Substitutions in a nanobody against an Actinomycetota nuclear transport factor 2 family protein

The starting design was a 121-residue nanobody that rested its CDR2 and CDR3 on a nuclear transport factor 2 family protein from Actinomycetota. Nothing was measured in a lab, so every structure and outcome here is a computed prediction. Numbering is sequential along each chain and follows no antibody scheme.

Target sequence: MTVESTALQDQLDIMRLHHRYAWCLDHRDWSGLAGCFVDDAVVDYGTLGGDLVGAATVADFCRSVLEGLDASQHLIGNTMADVDGDEATATCYFQAQHVFVSDNGANTYLVAGTYTDQLRRVSDGWRIVRRTLTPMWRDGNAGVFAEAAARLAART

Starting binder: QVQLVETGGGLVQPGGSLRLSCAASGFIFKNVNFGWARQVPGKGLEWVSYIFRKDFTDYQDSVKGRFTISRDNAKSTVYLQMNSLKPEDTAVYYCATFGFISGENKIKFSWGQGTQVTVSS

Co-folded model of the target and the binder:
Amino acid sequence: MTVESTALQDQLDIMRLHHRYAWCLDHRDWSGLAGCFVDDAVVDYGTLGGDLVGAATVADFCRSVLEGLDASQHLIGNTMADVDGDEATATCYFQAQHVFVSDNGANTYLVAGTYTDQLRRVSDGWRIVRRTLTPMWRDGNAGVFAEAAARLAART
Amino acid sequence: QVQLVETGGGLVQPGGSLRLSCAASGFIFKNVNFGWARQVPGKGLEWVSYIFRKDFTDYQDSVKGRFTISRDNAKSTVYLQMNSLKPEDTAVYYCATFGFISGENKIKFSWGQGTQVTVSS
């Protein structure tokens, strides 16, 4: 078997980490989402939440925001990564659509921005150590988050 | 224990103004999202305004430009300034929390008792 360049494999693995993160969110795979992070990761999601400490806390936060929605879709693109041994920094763009169908305003809220990541190589790939969300623009009805929270609270 | 107490409702003529207050206690105020919802007679509950962390705000279309939500972290109070009031704004107005509390891993969702706003000639 031919061993690929470590540099090429690292770029592919980091890109797949970004894609796996988005997939886990939109398919409500919270254990898979936590697996994208080191156990003591720190995440700042801006106006929605931060500073979140710990992979489990990040997953619980994301569940609390998204699980009551009718749908979400996170599209990740433009990954650029600088690898230095077992550490890396990366940036990417995201667009995250949120859907809550109701009669109380527009049914969607789009957030578009960047993730800025500090990454660490672990035994089976790369993990996020620190992530900062920086919003660039938004469109729609932010009230979908309040509606989703109310729905989730009512399920008790 | 979380408590929310709304004040500032009353009777006002069309075109008038009112300022609602929501005094909050029992949690770390600055980390929680708030909203104002209203119960219009004969209709369901309708959210009208929201304030998120870092004072990001949003409004339903029917109140944009007329209502302004704000908060004072030092007083643990959320406000709704309502201007250019219309008869259609007549409702019981409720303050509510919705937000994640780190360490509890739960959305904190609580309501106040409501305050009546009546807009009538």

CDR2 lay between the target's strand and loop at Gly46 to Gly50 and the helix beginning at Ala142. CDR3 followed that helix to Ala153 and reached a second target helix around Asp60 and Ser64. Each variant was made from the template, meaning the best design so far, and compared with it. Substitutions always refer to the binder.

The first variant was F98L/F109I. In CDR3, Phe98 had rested on target Ala146, and Phe109 on target Ala150 and Ala153. Should the binder carry this pair, its affinity was predicted to fall sharply. No reliable pose emerged. Alanines leave a helix face flat, and the smaller aliphatic side chains may have covered it less well than rings, though either could have been responsible.

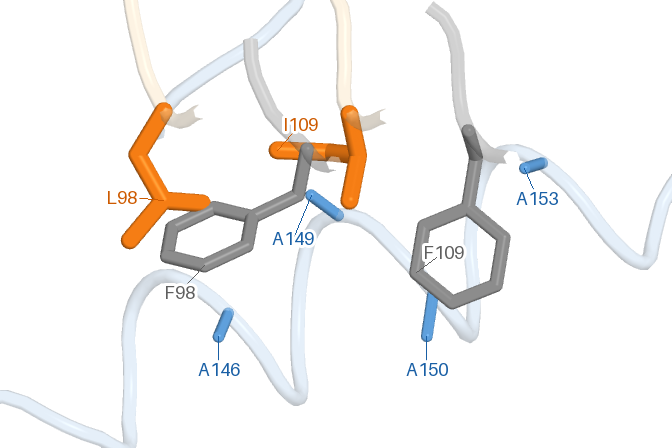
F98L/F109I beside target Ala146, Ala149, Ala150 and Ala153, with old side chains gray, new ones orange and target residues blue. Dashes in these pictures mark polar contacts in a single prediction; the discussion ignores those that don't recur across predictions.

Next came R53T/F100Q. Arg53 had lain along target Thr47, Gly49 and Gly50, hydrogen bonding to the backbone of Gly46 and Gly50, while Phe100 had touched target Asp60 and Phe61. With these substitutions, the modelled association deteriorated. Thr53 bonded to the backbone of target Gly46 and Thr47 but lost the packing, and Gln100 only grazed target Leu52 and Phe61. Reduced coverage at either site could explain the result.

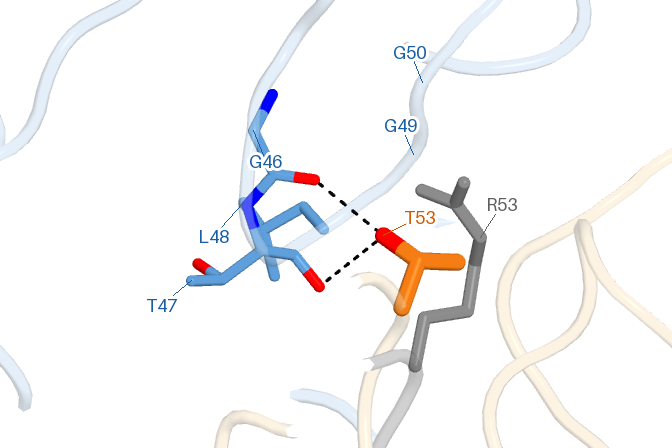
R53T beside the target stretch from Gly46 to Gly50.

Y50D/F56S changed two CDR2 rings. Tyr50 had covered target Gly143 and Ala146, and Phe56 had leaned on target Thr47 and Arg138. This variant was predicted to bind far more loosely and had no dependable placement. It removed two broad surfaces and put a carboxylate where a nonpolar patch had been covered, which probably carried a cost in stripping away water.

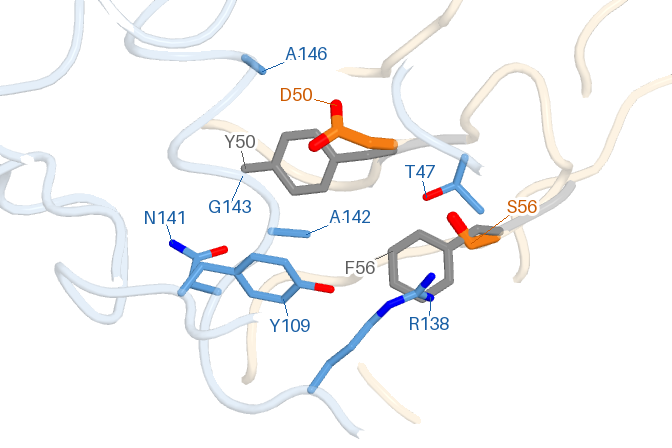
Y50D/F56S laid onto the template's pose, near target Thr47, Arg138, Gly143 and Ala146.

R53G/N105T removed the arginine that ran along target Gly46 to Gly50 and replaced an asparagine touching target Asp60. Affinity was expected to drop steeply. Gly53 and Thr105 hardly met the target. Binder Asp58 lost its hold on target Ala142, and Tyr50 shifted from target Ala146 toward Ala142. Together with the threonine variant, this suggested that a long side chain at 53 helped seat CDR2, though neither tested it alone.

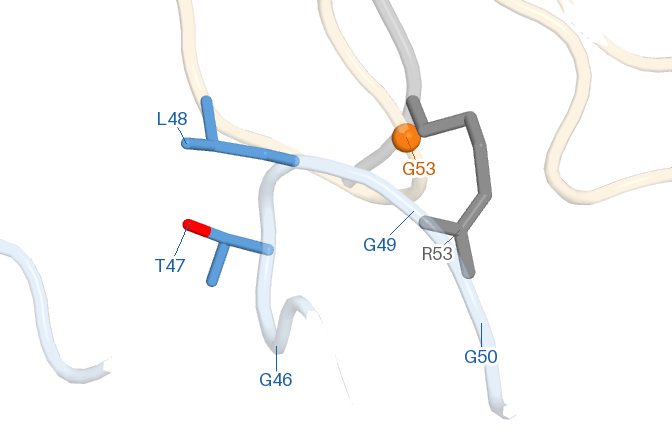
R53G beside target Gly46, Thr47, Gly49 and Gly50.

In F52V/S102I, the phenylalanine had sat among target Leu48, Ala142 and Phe145, while the serine had made no lasting contact. The computed association deteriorated greatly, leaving no trustworthy pose. Valine was probably too short to span those three nonpolar residues, although a cost from Ile102 could not be excluded.

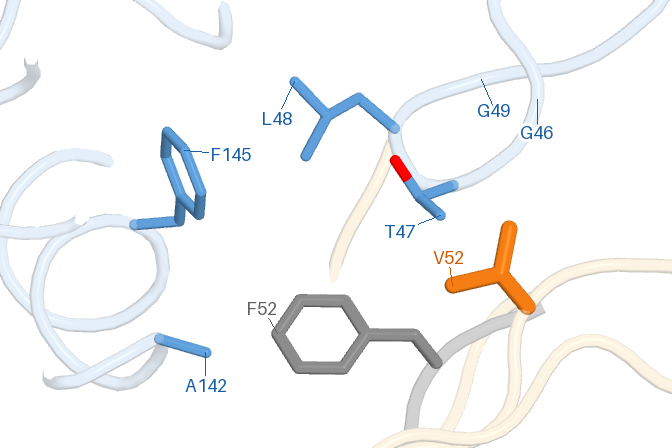
F52V near target Leu48, Ala142 and Phe145.

F52Y/F98Y added a hydroxyl to the ring in that same cluster and another to the ring over target Ala146. Much looser binding was predicted, again without a settled pose. A hydroxyl needs both room and a hydrogen bond partner, and one or both of these sites may have failed to supply them.

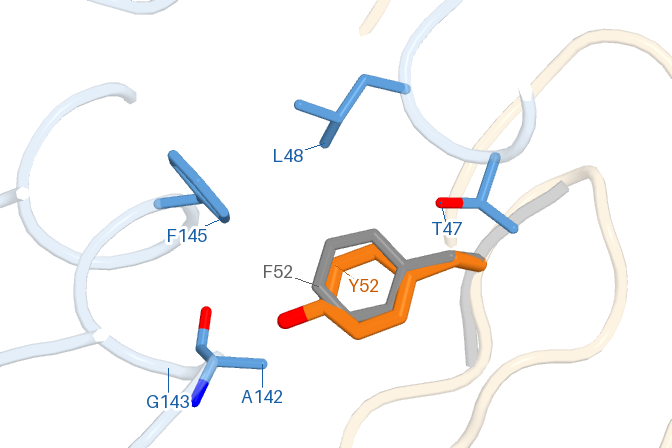
F52Y laid onto the template's pose, near target Leu48, Ala142 and Phe145.

F52L/I107L replaced Phe52 along with Ile107, which had bridged the target's two helices at Ser64, Ala149 and Leu152. Predicted affinity fell a long way, and the binder could not be placed with confidence. A smaller, a more polar and a leucine side chain at 52 had now all accompanied large losses. That implied a need for phenylalanine's shape, with the caveat that each had a partner substitution.

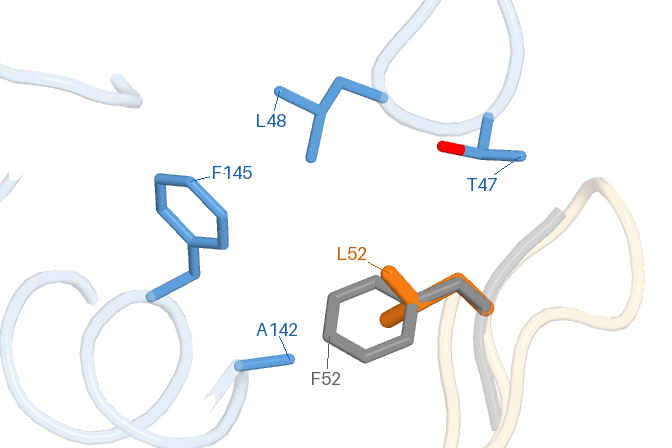
F52L laid onto the template's pose, near target Thr47, Leu48, Ala142 and Phe145.

F100Y/N105G altered two CDR3 residues that had touched target Asp60, with Phe100 also reaching target Phe61. With this pair, the modelled association held about level. Tyr100 made no persistent contact and Gly105 only brushed the aspartate, so the original contacts here appeared to contribute little.

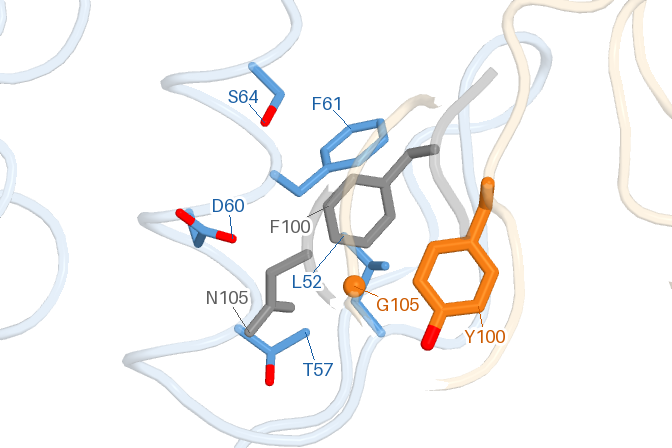
F100Y/N105G near target Thr57, Asp60, Phe61 and Ser64.

F56Y/F98W enlarged the ring against target Thr47 and Arg138 and the ring over target Ala146. The variant was predicted to bind more tightly, and it became the template. Tyr56 kept its contacts, added target Tyr109 and hydrogen bonded to it. Trp98 covered target Ala149 as well as Ala146, while binder Phe52 lost touch with target Leu48. Either the new bond or the indole's wider coverage of the flat helix could have supplied the gain.

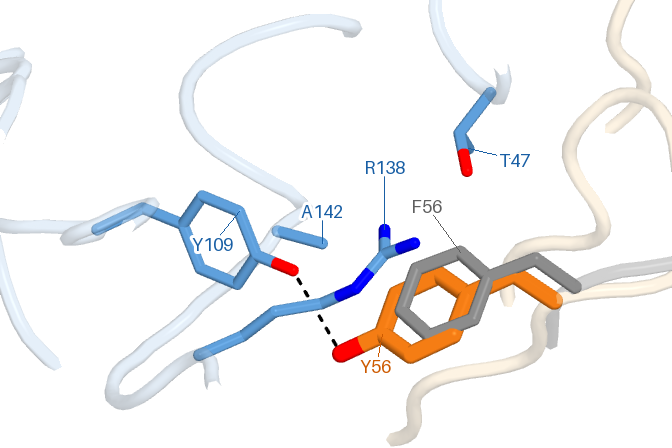
F56Y beside target Thr47, Tyr109 and Arg138.

Y56F/F100L took away the hydroxyl bonded to target Tyr109 and the ring against target Asp60 and Phe61. Affinity was expected to hold roughly steady, and the template stayed. Phe56 touched target Thr47, Leu48, Tyr109 and Arg138, and Leu100 moved to target Ser64. Binder Lys54 gained contacts along the target loop as Arg53 lost some. The hydroxyl thus looked dispensable, which pointed tentatively to Trp98 as the source of the previous gain.

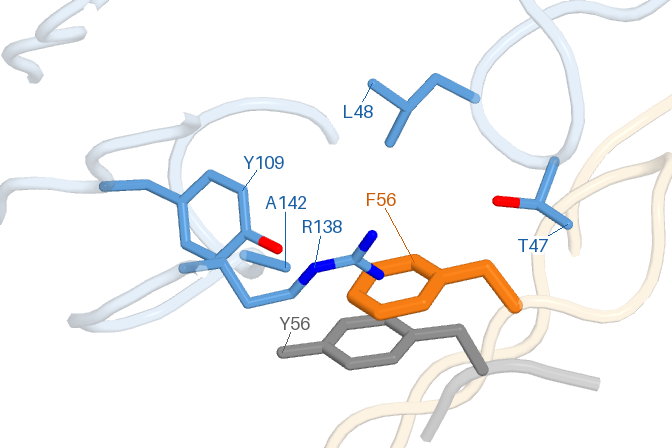
Y56F beside target Thr47, Leu48, Tyr109 and Arg138.

In S102K/F109V, the serine had just grazed target Thr57, and the phenylalanine had covered target Ala149 and Ala150. The computed association deteriorated severely. Lys102 found no steady partner, yet Val109 kept both alanines and added target Ala153, so the local contacts did not explain the loss. Farther away, binder Tyr56 lost its hydrogen bond and Asp58 left target Ala142, hinting at a shift of the whole binder.

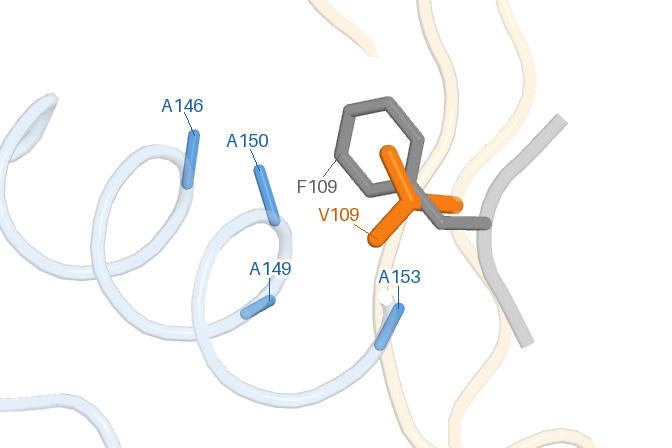
F109V over target Ala146, Ala149, Ala150 and Ala153.

K54G/Y56L changed a lysine that had skimmed target Gly46 and the tyrosine against target Thr47, Tyr109 and Arg138. Tighter binding was predicted, and this variant became the template. The backbones of Gly54, Asp55 and Leu56 all hydrogen bonded to the backbone of target Thr47. Leu56 rested on target Thr47, Leu48 and Arg138, Phe52 regained target Leu48, and Arg53 traded its bond to target Gly46 for one to the Asp51 backbone. Glycine's flexibility and the slimmer leucine plausibly let CDR2 close around the target loop, though their shares could not be separated.

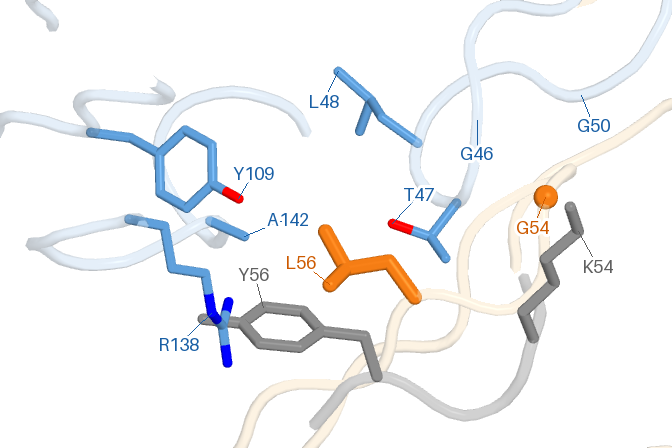
K54G/Y56L around target Gly46, Thr47, Leu48 and Arg138.

D58E/F109L followed. Asp58 had formed a salt bridge with target Arg138 and both touched Ala142 and bonded to its backbone, while Phe109 had covered target Ala149 and Ala150. Should the binder carry these, its affinity was predicted to fall. Glu58 kept the salt bridge but exchanged the backbone bond for one to target Tyr109, and Leu109 reached only target Ala150. Either the exchanged bond or the thinner helix coverage might have been the cost.

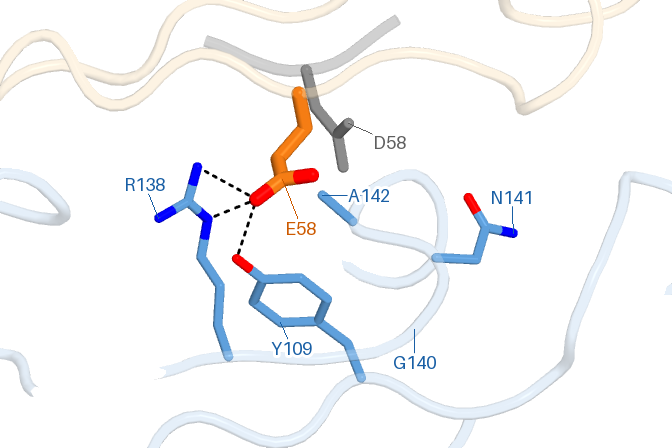
D58E near target Tyr109, Arg138 and Ala142.

L56G/W98Y removed the leucine lying on target Thr47, Leu48 and Arg138 and shrank the ring over target Ala146 and Ala149. The modelled association deteriorated greatly. Tyr98 kept both alanines and added target Phe145, but Gly56 had no stable contact, and the bonds from Gly54 and Asp55 to target Thr47 vanished too. This suggested that a side chain at 56 held the turn in place, although Tyr98 may also have contributed.

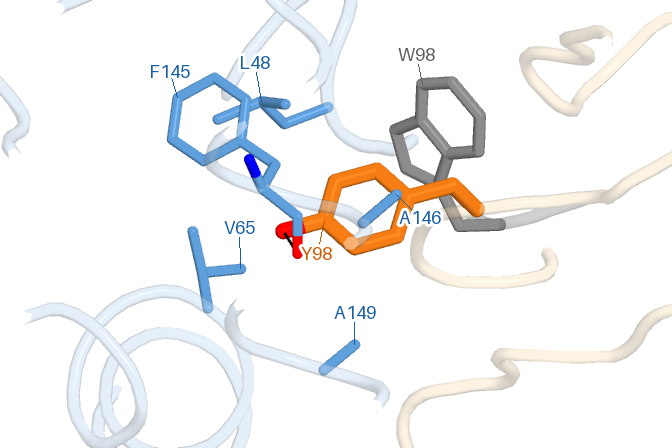
W98Y near target Phe145, Ala146 and Ala149, with the old binder laid onto the new pose.

G54A/F100K added a methyl group where the backbone had bonded to target Thr47, and a charge where the ring had met target Asp60 and Phe61. The variant was predicted to bind more loosely. Ala54 touched target Thr47 and Gly49, but positions 54 and 55 lost their backbone bonds. Lys100 formed a salt bridge with target Asp60 while approaching the like charge of target Arg63. The methyl may have distorted the turn, and repulsion may have offset the new ion pair.

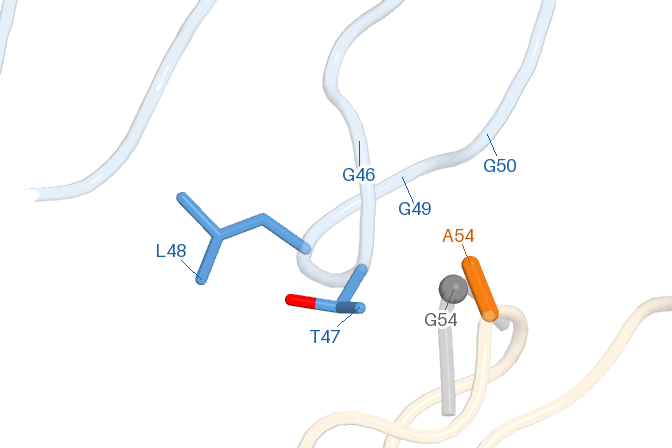
G54A beside target Gly46, Thr47 and Gly49.

D55E/D58E lengthened two aspartates, one bonded through its backbone to target Thr47 and the other engaged with target Arg138 and Ala142. Affinity was expected to stay about the same, and the template was kept. Glu55 preserved the backbone bond, and Glu58 again paired with target Arg138 and Tyr109. Glutamate at 58 therefore seemed tolerable, making F109L the likelier cause of the loss when those two were combined.

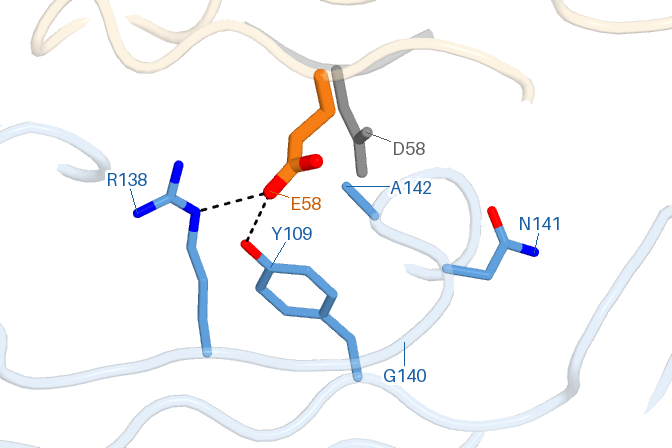
D58E near target Tyr109, Arg138, Asn141 and Ala142.

D55G/F100Y changed the aspartate whose backbone met target Thr47 and the ring against target Asp60 and Phe61. With this pair, the computed association improved, and the variant became the template. Gly55 kept the backbone bond, and Tyr100 touched only target Asp60. The contacts showed no clear reason for the gain. Since F100Y had earlier been part of a neutral pair, a second glycine easing the turn was a plausible but untested explanation.

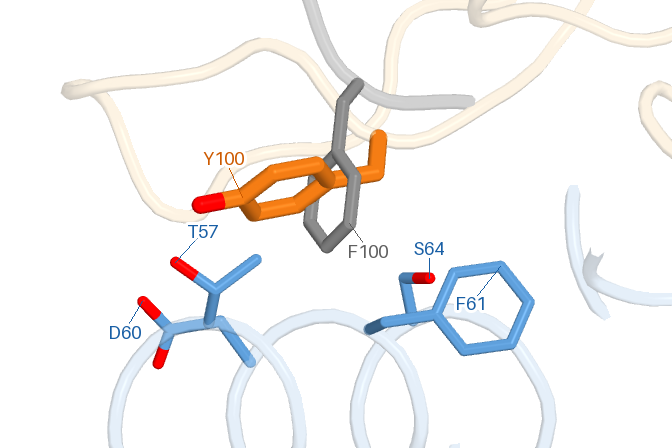
F100Y near target Thr57, Asp60, Phe61 and Ser64.

That variant was the best overall. It differed from the start by K54G/D55G/F56L/F98W/F100Y, had a confidently modelled interface, and was predicted to bind far better than the starting design.

Final binder: QVQLVETGGGLVQPGGSLRLSCAASGFIFKNVNFGWARQVPGKGLEWVSYIFRGGLTDYQDSVKGRFTISRDNAKSTVYLQMNSLKPEDTAVYYCATWGYISGENKIKFSWGQGTQVTVSS

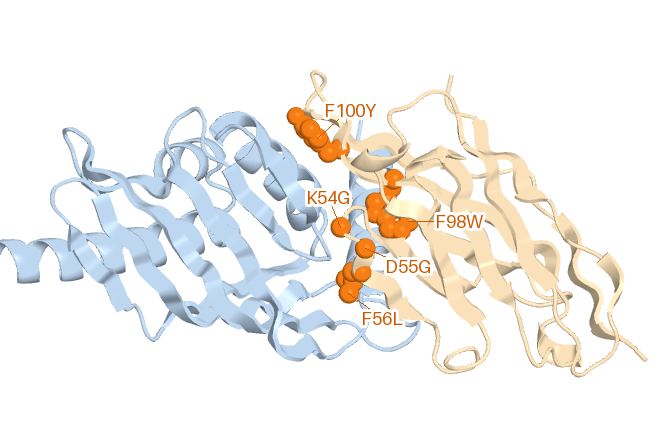
The whole final complex, with the target pale blue, the binder pale orange and the side chains that differ from the start as orange spheres.

Because every variant paired two substitutions, preferences at single positions remained inferences. In CDR2, the predictions favored Phe52 among target Leu48, Ala142 and Phe145, with Tyr50 over target Gly143 and Ala146. They favored a long Arg53 along the target's glycine-rich strand, then Gly54, Gly55 and Leu56 offering their backbones to target Thr47, with the leucine adding nonpolar contact. Either acidic residue served at 58, near target Arg138 and Ala142.

In CDR3, the predictions favored broad nonpolar cover for the target's alanine-rich helix, supplied by Trp98 and Phe109, with Ile107 bridging to target Ser64. Position 100 was more forgiving, accepting phenylalanine, tyrosine or leucine, while variants with glutamine or lysine there fared worse. The changes to avoid, as far as the predictions went, were replacing Phe52, shortening Arg53, putting aspartate at 50 or a very small residue at 56, adding a methyl to Gly54, and trading the rings at 98 and 109 for aliphatic side chains.